# Side-chain swaps in an antibody Fv against peptidase inhibitor I78

The target is peptidase inhibitor I78 from Lysobacter: MAADAQTAATDTTTTGAADTTTTNSTVGGCNADAARSVVGQMASPDVIDQARLAAGAETARTLKPGQAVTMEFNGNRLNLDVDAGNTVTNVRCG

The starting Fv, numbered sequentially along each chain: VH: QVQLQESGPGLVKPSETLSLTCTVSGFSDSNLVVHWVRQAPGKGLEWLGVIGLKGATKYNTPFTSRLTISVDTSKNQFSLKLSSVTAADTAVYYCARGSPFYMDHWGQGTLVTVSS VL: EIVLTQSPDFQSVTPKEKVTITCRASQSVEDRLHWYQQKPDQSPKLLIKHATTLVSGIPSRFSGSGSGTDFTLTINSLEAEDAATYYCQQSTSFPDTFGQGTKLEIK

A model of the two together, with the target as the first chain:
Amino acid sequence: MAADAQTAATDTTTTGAADTTTTNSTVGGCNADAARSVVGQMASPDVIDQARLAAGAETARTLKPGQAVTMEFNGNRLNLDVDAGNTVTNVRCG
Amino acid sequence: QVQLQESGPGLVKPSETLSLTCTVSGFSDSNLVVHWVRQAPGKGLEWLGVIGLKGATKYNTPFTSRLTISVDTSKNQFSLKLSSVTAADTAVYYCARGSPFYMDHWGQGTLVTVSS
Amino acid sequence: EIVLTQSPDFQSVTPKEKVTITCRASQSVEDRLHWYQQKPDQSPKLLIKHATTLVSGIPSRFSGSGSGTDFTLTINSLEAEDAATYYCQQSTSFPDTFGQGTKLEIK
């Protein structure tokens, strides 16, 4: 499970390309890749809280299509992008 | 119905490691989370940390260097280890099931006394 | 971290009276505020989840209100078995935090 690629512990070997595609995965203690299993689920309070724990994030929020957000970055927050039906489409730190 | 029971030694010497086990029964899926909370005699509740069945953890800030919470899913057992204990770590230690982050089922608690 | 401050710390109360206990958060916790009862030598017991939702099996004389930063637990007609310490707890942000507790005693 700690197969979160944040064993990113360092080097360069194989992880570079995958890690670059998940740019928000380990910032400020938040690891979005560890929460990707919630993609495709309804963003119920339980799902949001499970994702928050899995990512190691202090807080979490959902973001709806077209929702205005500040450009403020919070490395301890997990964002769950949801579609109009409240299904999680993506997870990212910030 | 979910039941939790803490176990471990009631007396630990200063500078040693406090080690407790929480055995959980009556749960059915990968969404179980277990919290550890302690209460010094005559004092309030202090949250120590939380763990999910897949091993993700979060610890309260003062404990990050001394606390390890782990799970053995084959035994439905959650463990707490707190290193380098002092008398200030004397407390009743609880494990509790989270749903996921309000604690709807609590173990009975186990008193750990840190004393020479 | 989010500090929860309860008021009062202690209250001596008469049966059948209405009792209110408040919990103030240092920043918004939305509705992720929960209330627990702890009787002497017992584990805490969840009473109210998400600020206002009464947990199944808890007597209807208990209720919760509030959102954001200011929350209230109400015991509408106090009974003798309600003598206990009451805690609020927030779950919006790690670390989870508890209020310092409010002890109710019966006159």

All structures and binding outcomes here are computed, and none has been measured.

## Heavy F101S

Predicted binding by the heavy F101S mutant far surpasses that of the starting Fv. In CDR-H3, heavy F101 lies against D49, R52 and L53 of a target helix, whereas serine hydrogen-bonds to D49. Heavy P100 shifts from target D46 toward L53, and heavy N31 loses a hydrogen bond to target Q50. A small hydroxyl side chain plausibly suits the acidic D49 better than a bulky ring does. This mutant becomes the parent sequence.

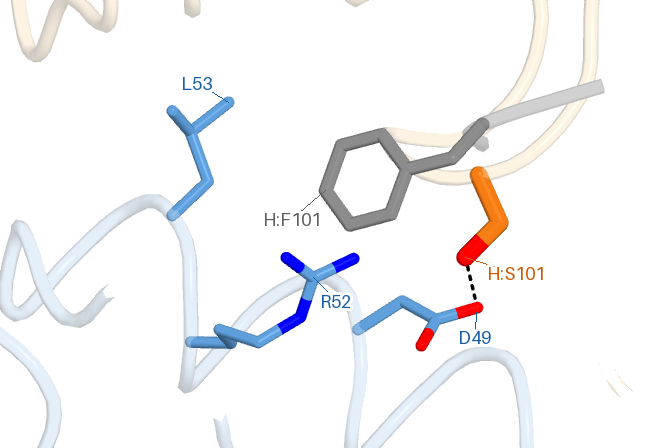
Heavy F101S beside target D49, R52 and L53, with the old side chain gray, the new one orange and target residues blue. Each close-up shows one of several predicted models, with close polar atoms joined by dashes; the text counts only contacts that most of the models share.

## Light F94I

The prediction for light F94I is a large setback. In CDR-L3, light F94 rests against target R52, L53 and E58, and its backbone hydrogen-bonds to that of E58. The mutant has no reliable bound structure, but isoleucine may lack the flat face needed to cover this patch. The parent sequence keeps its phenylalanine.

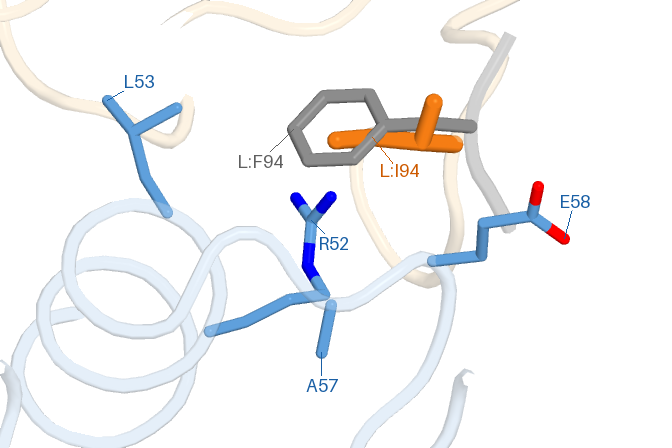
Light F94I beside target R52, L53, A57 and E58.

## Light S91L + light F94Y

Consider light S91L + light F94Y, which badly hurts predicted binding. In the parent sequence, light S91 makes a backbone hydrogen bond with target R52, a residue that light F94 also touches. The mutant's placement is uncertain, and this pair alone cannot show whether the bulkier leucine or the added hydroxyl is responsible. Neither swap is kept.

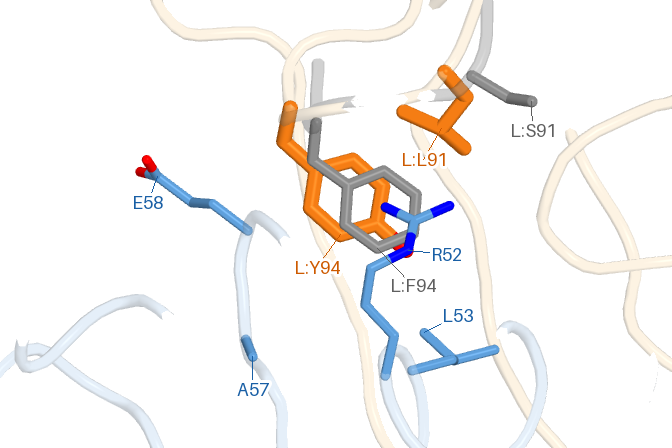
Light S91L + light F94Y, overlaid on the parent pose, with target R52, L53, A57 and E58.

## Light R32Y + light S91T

The computed verdict on light R32Y + light S91T is much worse binding. Light R32, in CDR-L1, forms a salt bridge with target D49 that neutral tyrosine cannot reproduce, while threonine adds a branch beside the backbone bond to target R52. With no dependable structure to inspect, either swap could be at fault, and both are dropped.

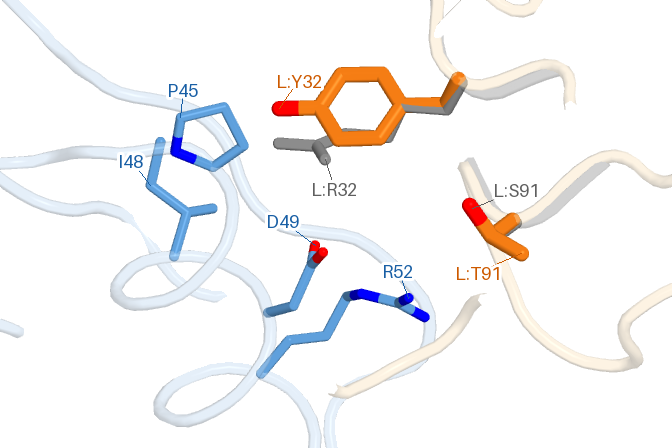
Light R32Y + light S91T, overlaid on the parent pose, with target P45, I48, D49 and R52.

## Heavy N31Y + light F94Y

Introduced together, heavy N31Y + light F94Y have little effect on predicted binding. In CDR-H1, heavy Y31 gives up asparagine's packing and backbone hydrogen bond with target Q50. Light Y94 preserves phenylalanine's contacts, and heavy P100 trades target L53 for D46. Tyrosine thus seems acceptable at light 94, which casts suspicion on light S91L in the earlier pair. The parent sequence stays.

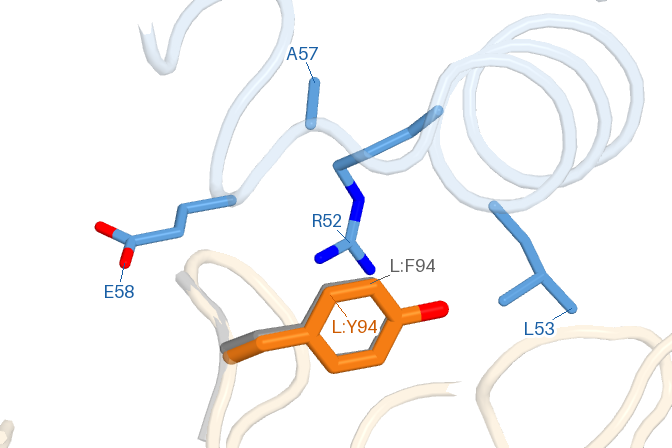
Light F94Y beside target R52, L53, A57 and E58.

## Light F94L

Modelled binding by the light F94L mutant falls far behind that of the parent sequence. No clear binding arrangement emerges, and the swap is rejected. Leucine and isoleucine are both hydrophobic, so the patch formed by target R52, L53 and E58 appears to need an aromatic ring in particular.

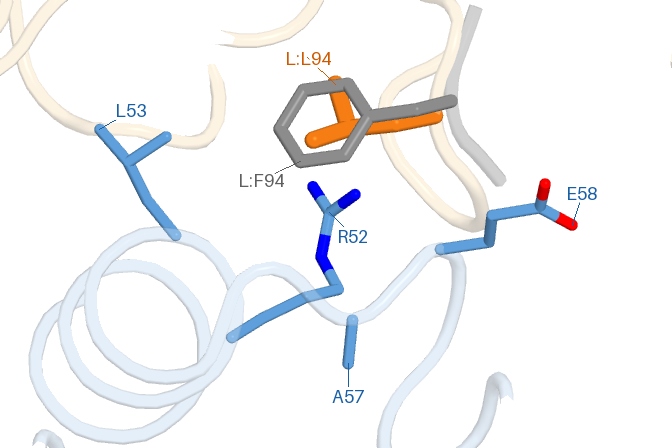
Light F94L, overlaid on the parent pose, with target R52, L53, A57 and E58.

## Heavy Y102F + light R32Y

Heavy Y102F + light R32Y amounts to a major predicted setback. Heavy Y102, in CDR-H3, only grazes target D46, whereas light R32 pairs with target D49. The mutant cannot be placed reliably and is not kept. Losing the charge seems the likelier cause, though neither swap is tested alone.

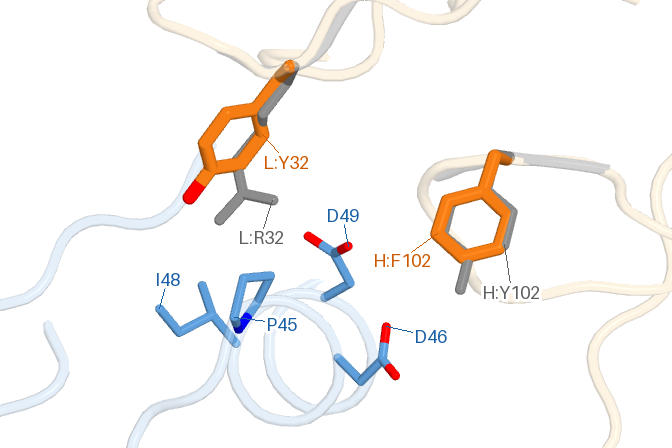
Heavy Y102F + light R32Y, overlaid on the parent pose, with target P45, D46, I48 and D49.

## Heavy P100E + heavy S101V

Now take heavy P100E + heavy S101V, which is expected to hurt binding severely. Heavy P100 sits against target D49, Q50 and L53, and heavy S101 hydrogen-bonds to D49. The new contacts are uncertain, but glutamate may be repelled by target D46 and D49, and valine has no hydroxyl to offer. Both swaps are discarded.

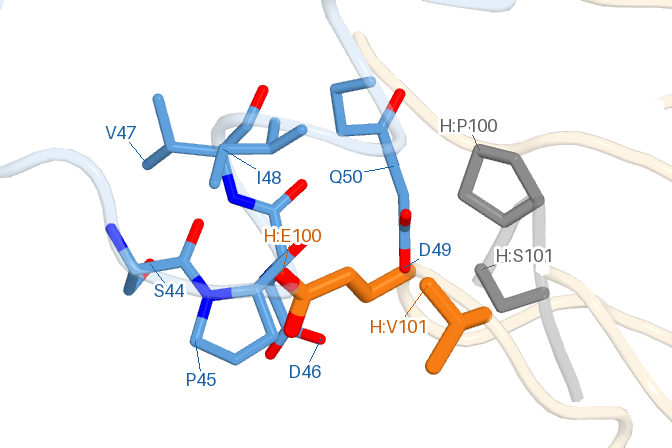
Heavy P100E + heavy S101V, overlaid on the parent pose, with target S44 through Q50.

## Heavy A56I + heavy S99N

For heavy A56I + heavy S99N, the modelled verdict is sharply worse binding. Heavy A56, in CDR-H2, touches target L53, while heavy S99, in CDR-H3, only skims target D46 and D49. Isoleucine may crowd a space that fits alanine, but there is no trustworthy structure to confirm this. The parent sequence is unchanged.

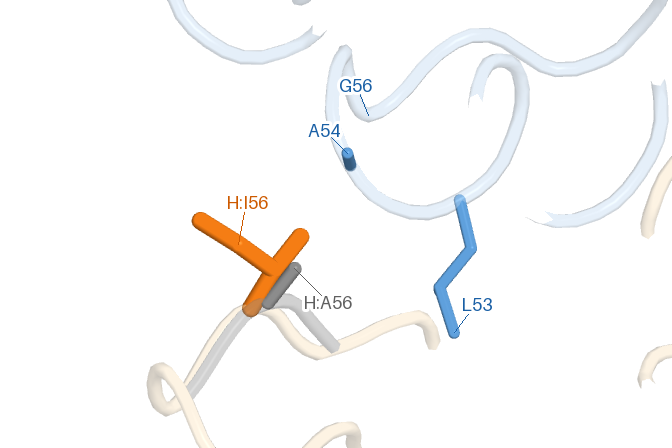
Heavy A56I, overlaid on the parent pose, with target L53, A54 and G56.

## Heavy N31S

Placed in the parent sequence, heavy N31S leaves predicted binding about the same. Serine retains the backbone hydrogen bond with target Q50 but loses asparagine's packing there. As with tyrosine earlier, the side chain at this position seems to matter little. The swap is not carried forward.

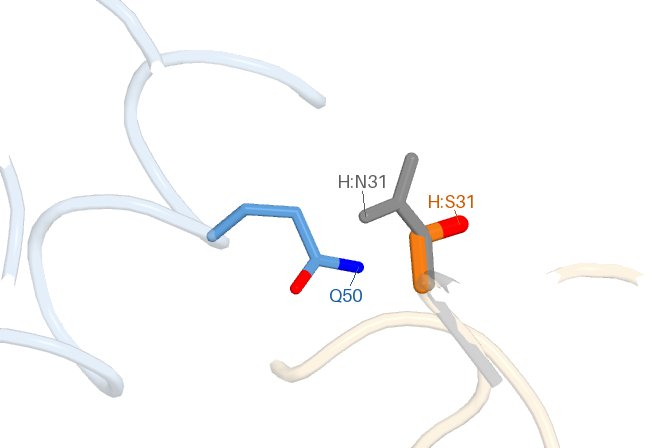
Heavy N31S beside target Q50.

## Heavy A56F + light R32I

Computed binding by the heavy A56F + light R32I mutant trails that of the parent sequence by a wide margin. A large ring replaces the methyl group against target L53, and isoleucine removes the charge facing target D49. Crowding or the missing salt bridge could explain why no convincing complex emerges. Neither swap stays.

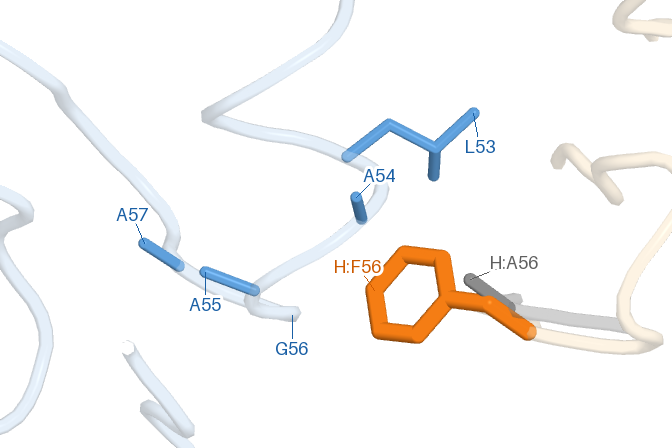
Heavy A56F, overlaid on the parent pose, with target L53 through A57.

## Heavy G52Y + light S93A

The predicted result for heavy G52Y + light S93A is a large setback. In CDR-H2, heavy G52 only brushes target L53; tyrosine reaches A54, but heavy A56 loses its hold on L53. Light 93 remains at the fringe of target R52, E58 and T59. Heavy P100, light R32 and light F94 gain contacts with target D46, P45 and A57, respectively. The contacts do not clearly explain the drop, although disturbed packing at target L53 may contribute. The pair is rejected.

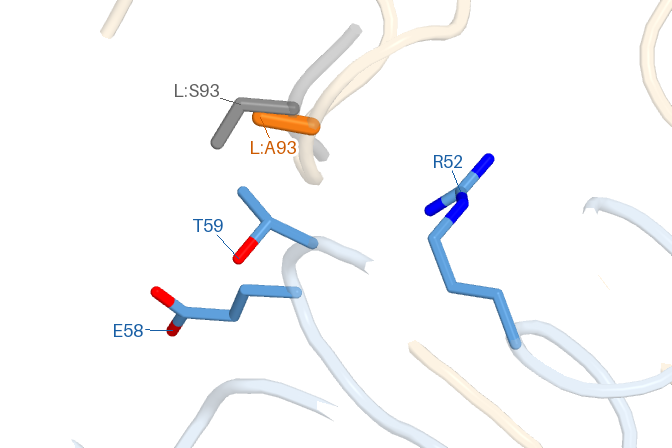
Light S93A beside target R52, E58 and T59.

## Light S91A + light T92F

Turn to light S91A + light T92F, which helps predicted binding. Light A91 keeps the backbone hydrogen bond with target R52, so serine's hydroxyl appears dispensable. Light T92 scarcely reaches the target, whereas phenylalanine lies against T59 in a target strand. That added packing may outweigh the loss of heavy S101's hydrogen bond to target D49, but the credit belongs to the pair. This mutant becomes the parent sequence.

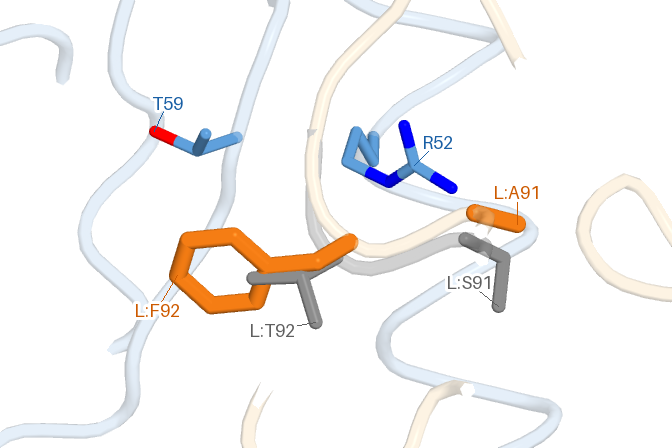
Light S91A + light T92F beside target R52 and T59.

## Heavy P100R + light A91K

The verdict on heavy P100R + light A91K is far weaker predicted binding. Heavy R100 loses proline's packing on the target helix. Light K91 keeps the backbone bond and forms a salt bridge with target D49, but brings its positive charge close to target R52.

The Fv shifts: heavy S101 and light H50 hydrogen-bond to target D46, and light D96 pairs with target R52. Meanwhile heavy N31, heavy A56 and light R32 lose their links to target Q50, L53 and D49, respectively. The new polar contacts apparently fail to make up for those displaced, and the parent sequence stays.

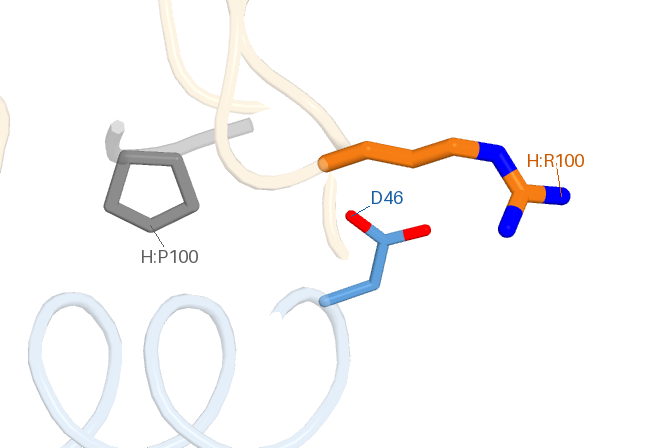
Heavy P100R beside target D46, with the parent Fv overlaid on the new pose.

## Heavy S99G + light R32M

Introducing heavy S99G + light R32M greatly impairs modelled binding. Heavy S99 has only a glancing contact with target D46, though glycine could loosen CDR-H3. Methionine is long like arginine but cannot form the salt bridge with target D49. The bound structure is uncertain, yet the result again suggests that light 32 needs its charge. Both swaps are dropped.

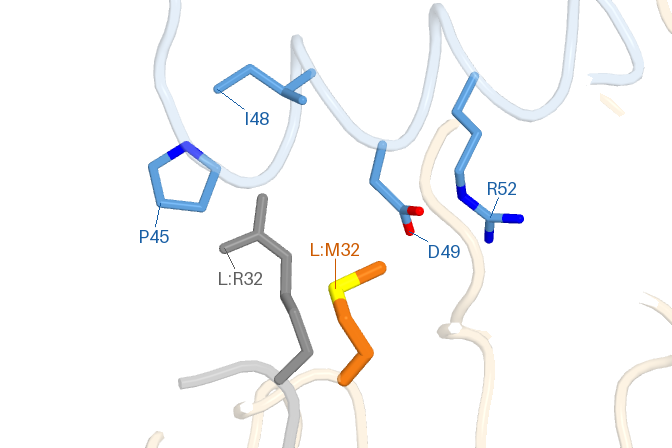
Light R32M beside target P45, I48, D49 and R52.

## Heavy G52N + heavy P100V

Predicted binding by the heavy G52N + heavy P100V mutant exceeds that of the parent sequence. Heavy N52 packs against target L53, which glycine hardly reaches, and heavy K58 joins it there. Heavy V100 retains proline's contacts with target D49 and L53 but not Q50, which also loses its backbone bond with heavy N31. Enclosing target L53 more fully may be worth more than holding Q50, although the two swaps cannot be judged separately. Both enter the parent sequence.

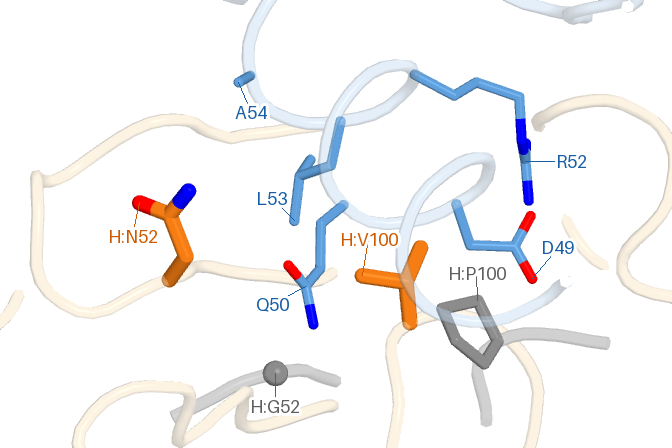
Heavy G52N + heavy P100V beside target D49, Q50, R52, L53 and A54.

## Heavy N31A + light A91Y

Heavy N31A + light A91Y comes out as a predicted setback. Heavy 31 has little contact with target Q50 before or after. Light Y91 keeps the backbone bond with target R52 and presses against D49, while light R32 loses its salt bridge to that aspartate. The ring plausibly displaces the more valuable partner. Neither swap is kept.

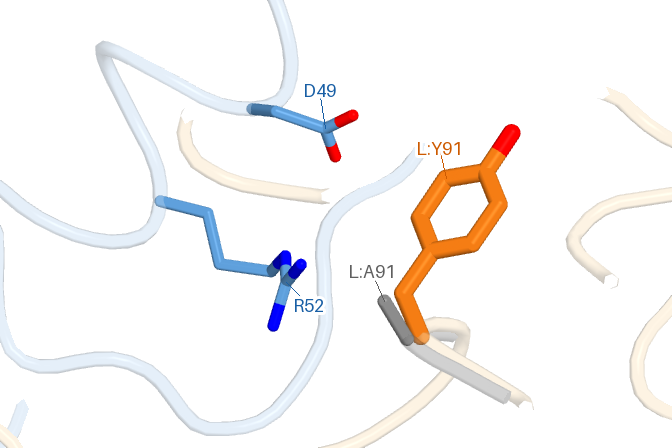
Light A91Y beside target D49 and R52.

## Heavy G52N + P100V + F101S with light S91A + T92F

The best design carries these five swaps and is predicted to bind far better than the starting Fv, with a confidently modelled interface.

Its sequence is: VH: QVQLQESGPGLVKPSETLSLTCTVSGFSDSNLVVHWVRQAPGKGLEWLGVINLKGATKYNTPFTSRLTISVDTSKNQFSLKLSSVTAADTAVYYCARGSVSYMDHWGQGTLVTVSS VL: EIVLTQSPDFQSVTPKEKVTITCRASQSVEDRLHWYQQKPDQSPKLLIKHATTLVSGIPSRFSGSGSGTDFTLTINSLEAEDAATYYCQQAFSFPDTFGQGTKLEIK

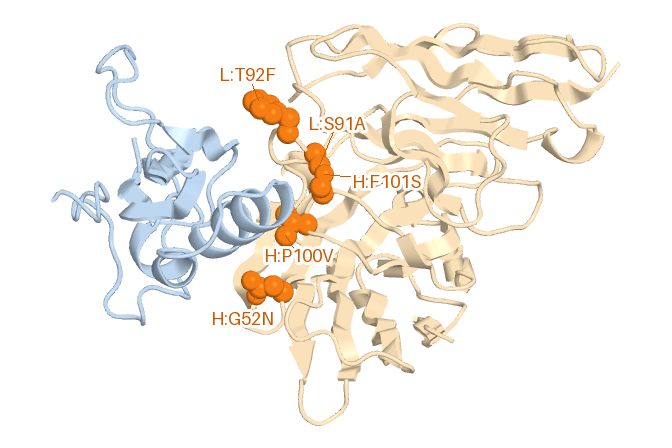
The whole final complex, with the target pale blue, the Fv pale orange and side chains that differ from the start as orange spheres.

The predictions favor a binder that surrounds target L53 with close-fitting side chains: heavy V50, N52, A56 and V100, along with heavy K58, which also hydrogen-bonds to the backbone of target G56. Near target D49, they favor a positive arginine at light 32 and a small serine over phenylalanine at heavy 101. In CDR-L3, they favor a small residue at light 91, whose backbone bonds to target R52, and an aromatic ring at light 94 across target R52, L53 and E58. Light F92, tested with light A91, extends the interface to target T59, while heavy 31 seems permissive.

The predictions argue most directly against leucine or isoleucine at light 94. Paired swaps also suggest avoiding a neutral residue at light 32, a charge of either sign at heavy 100, and bulky side chains at heavy 52, heavy 56 or light 91. Extra contacts appear to help only when the packing around target L53 and the light R32 salt bridge to target D49 survive.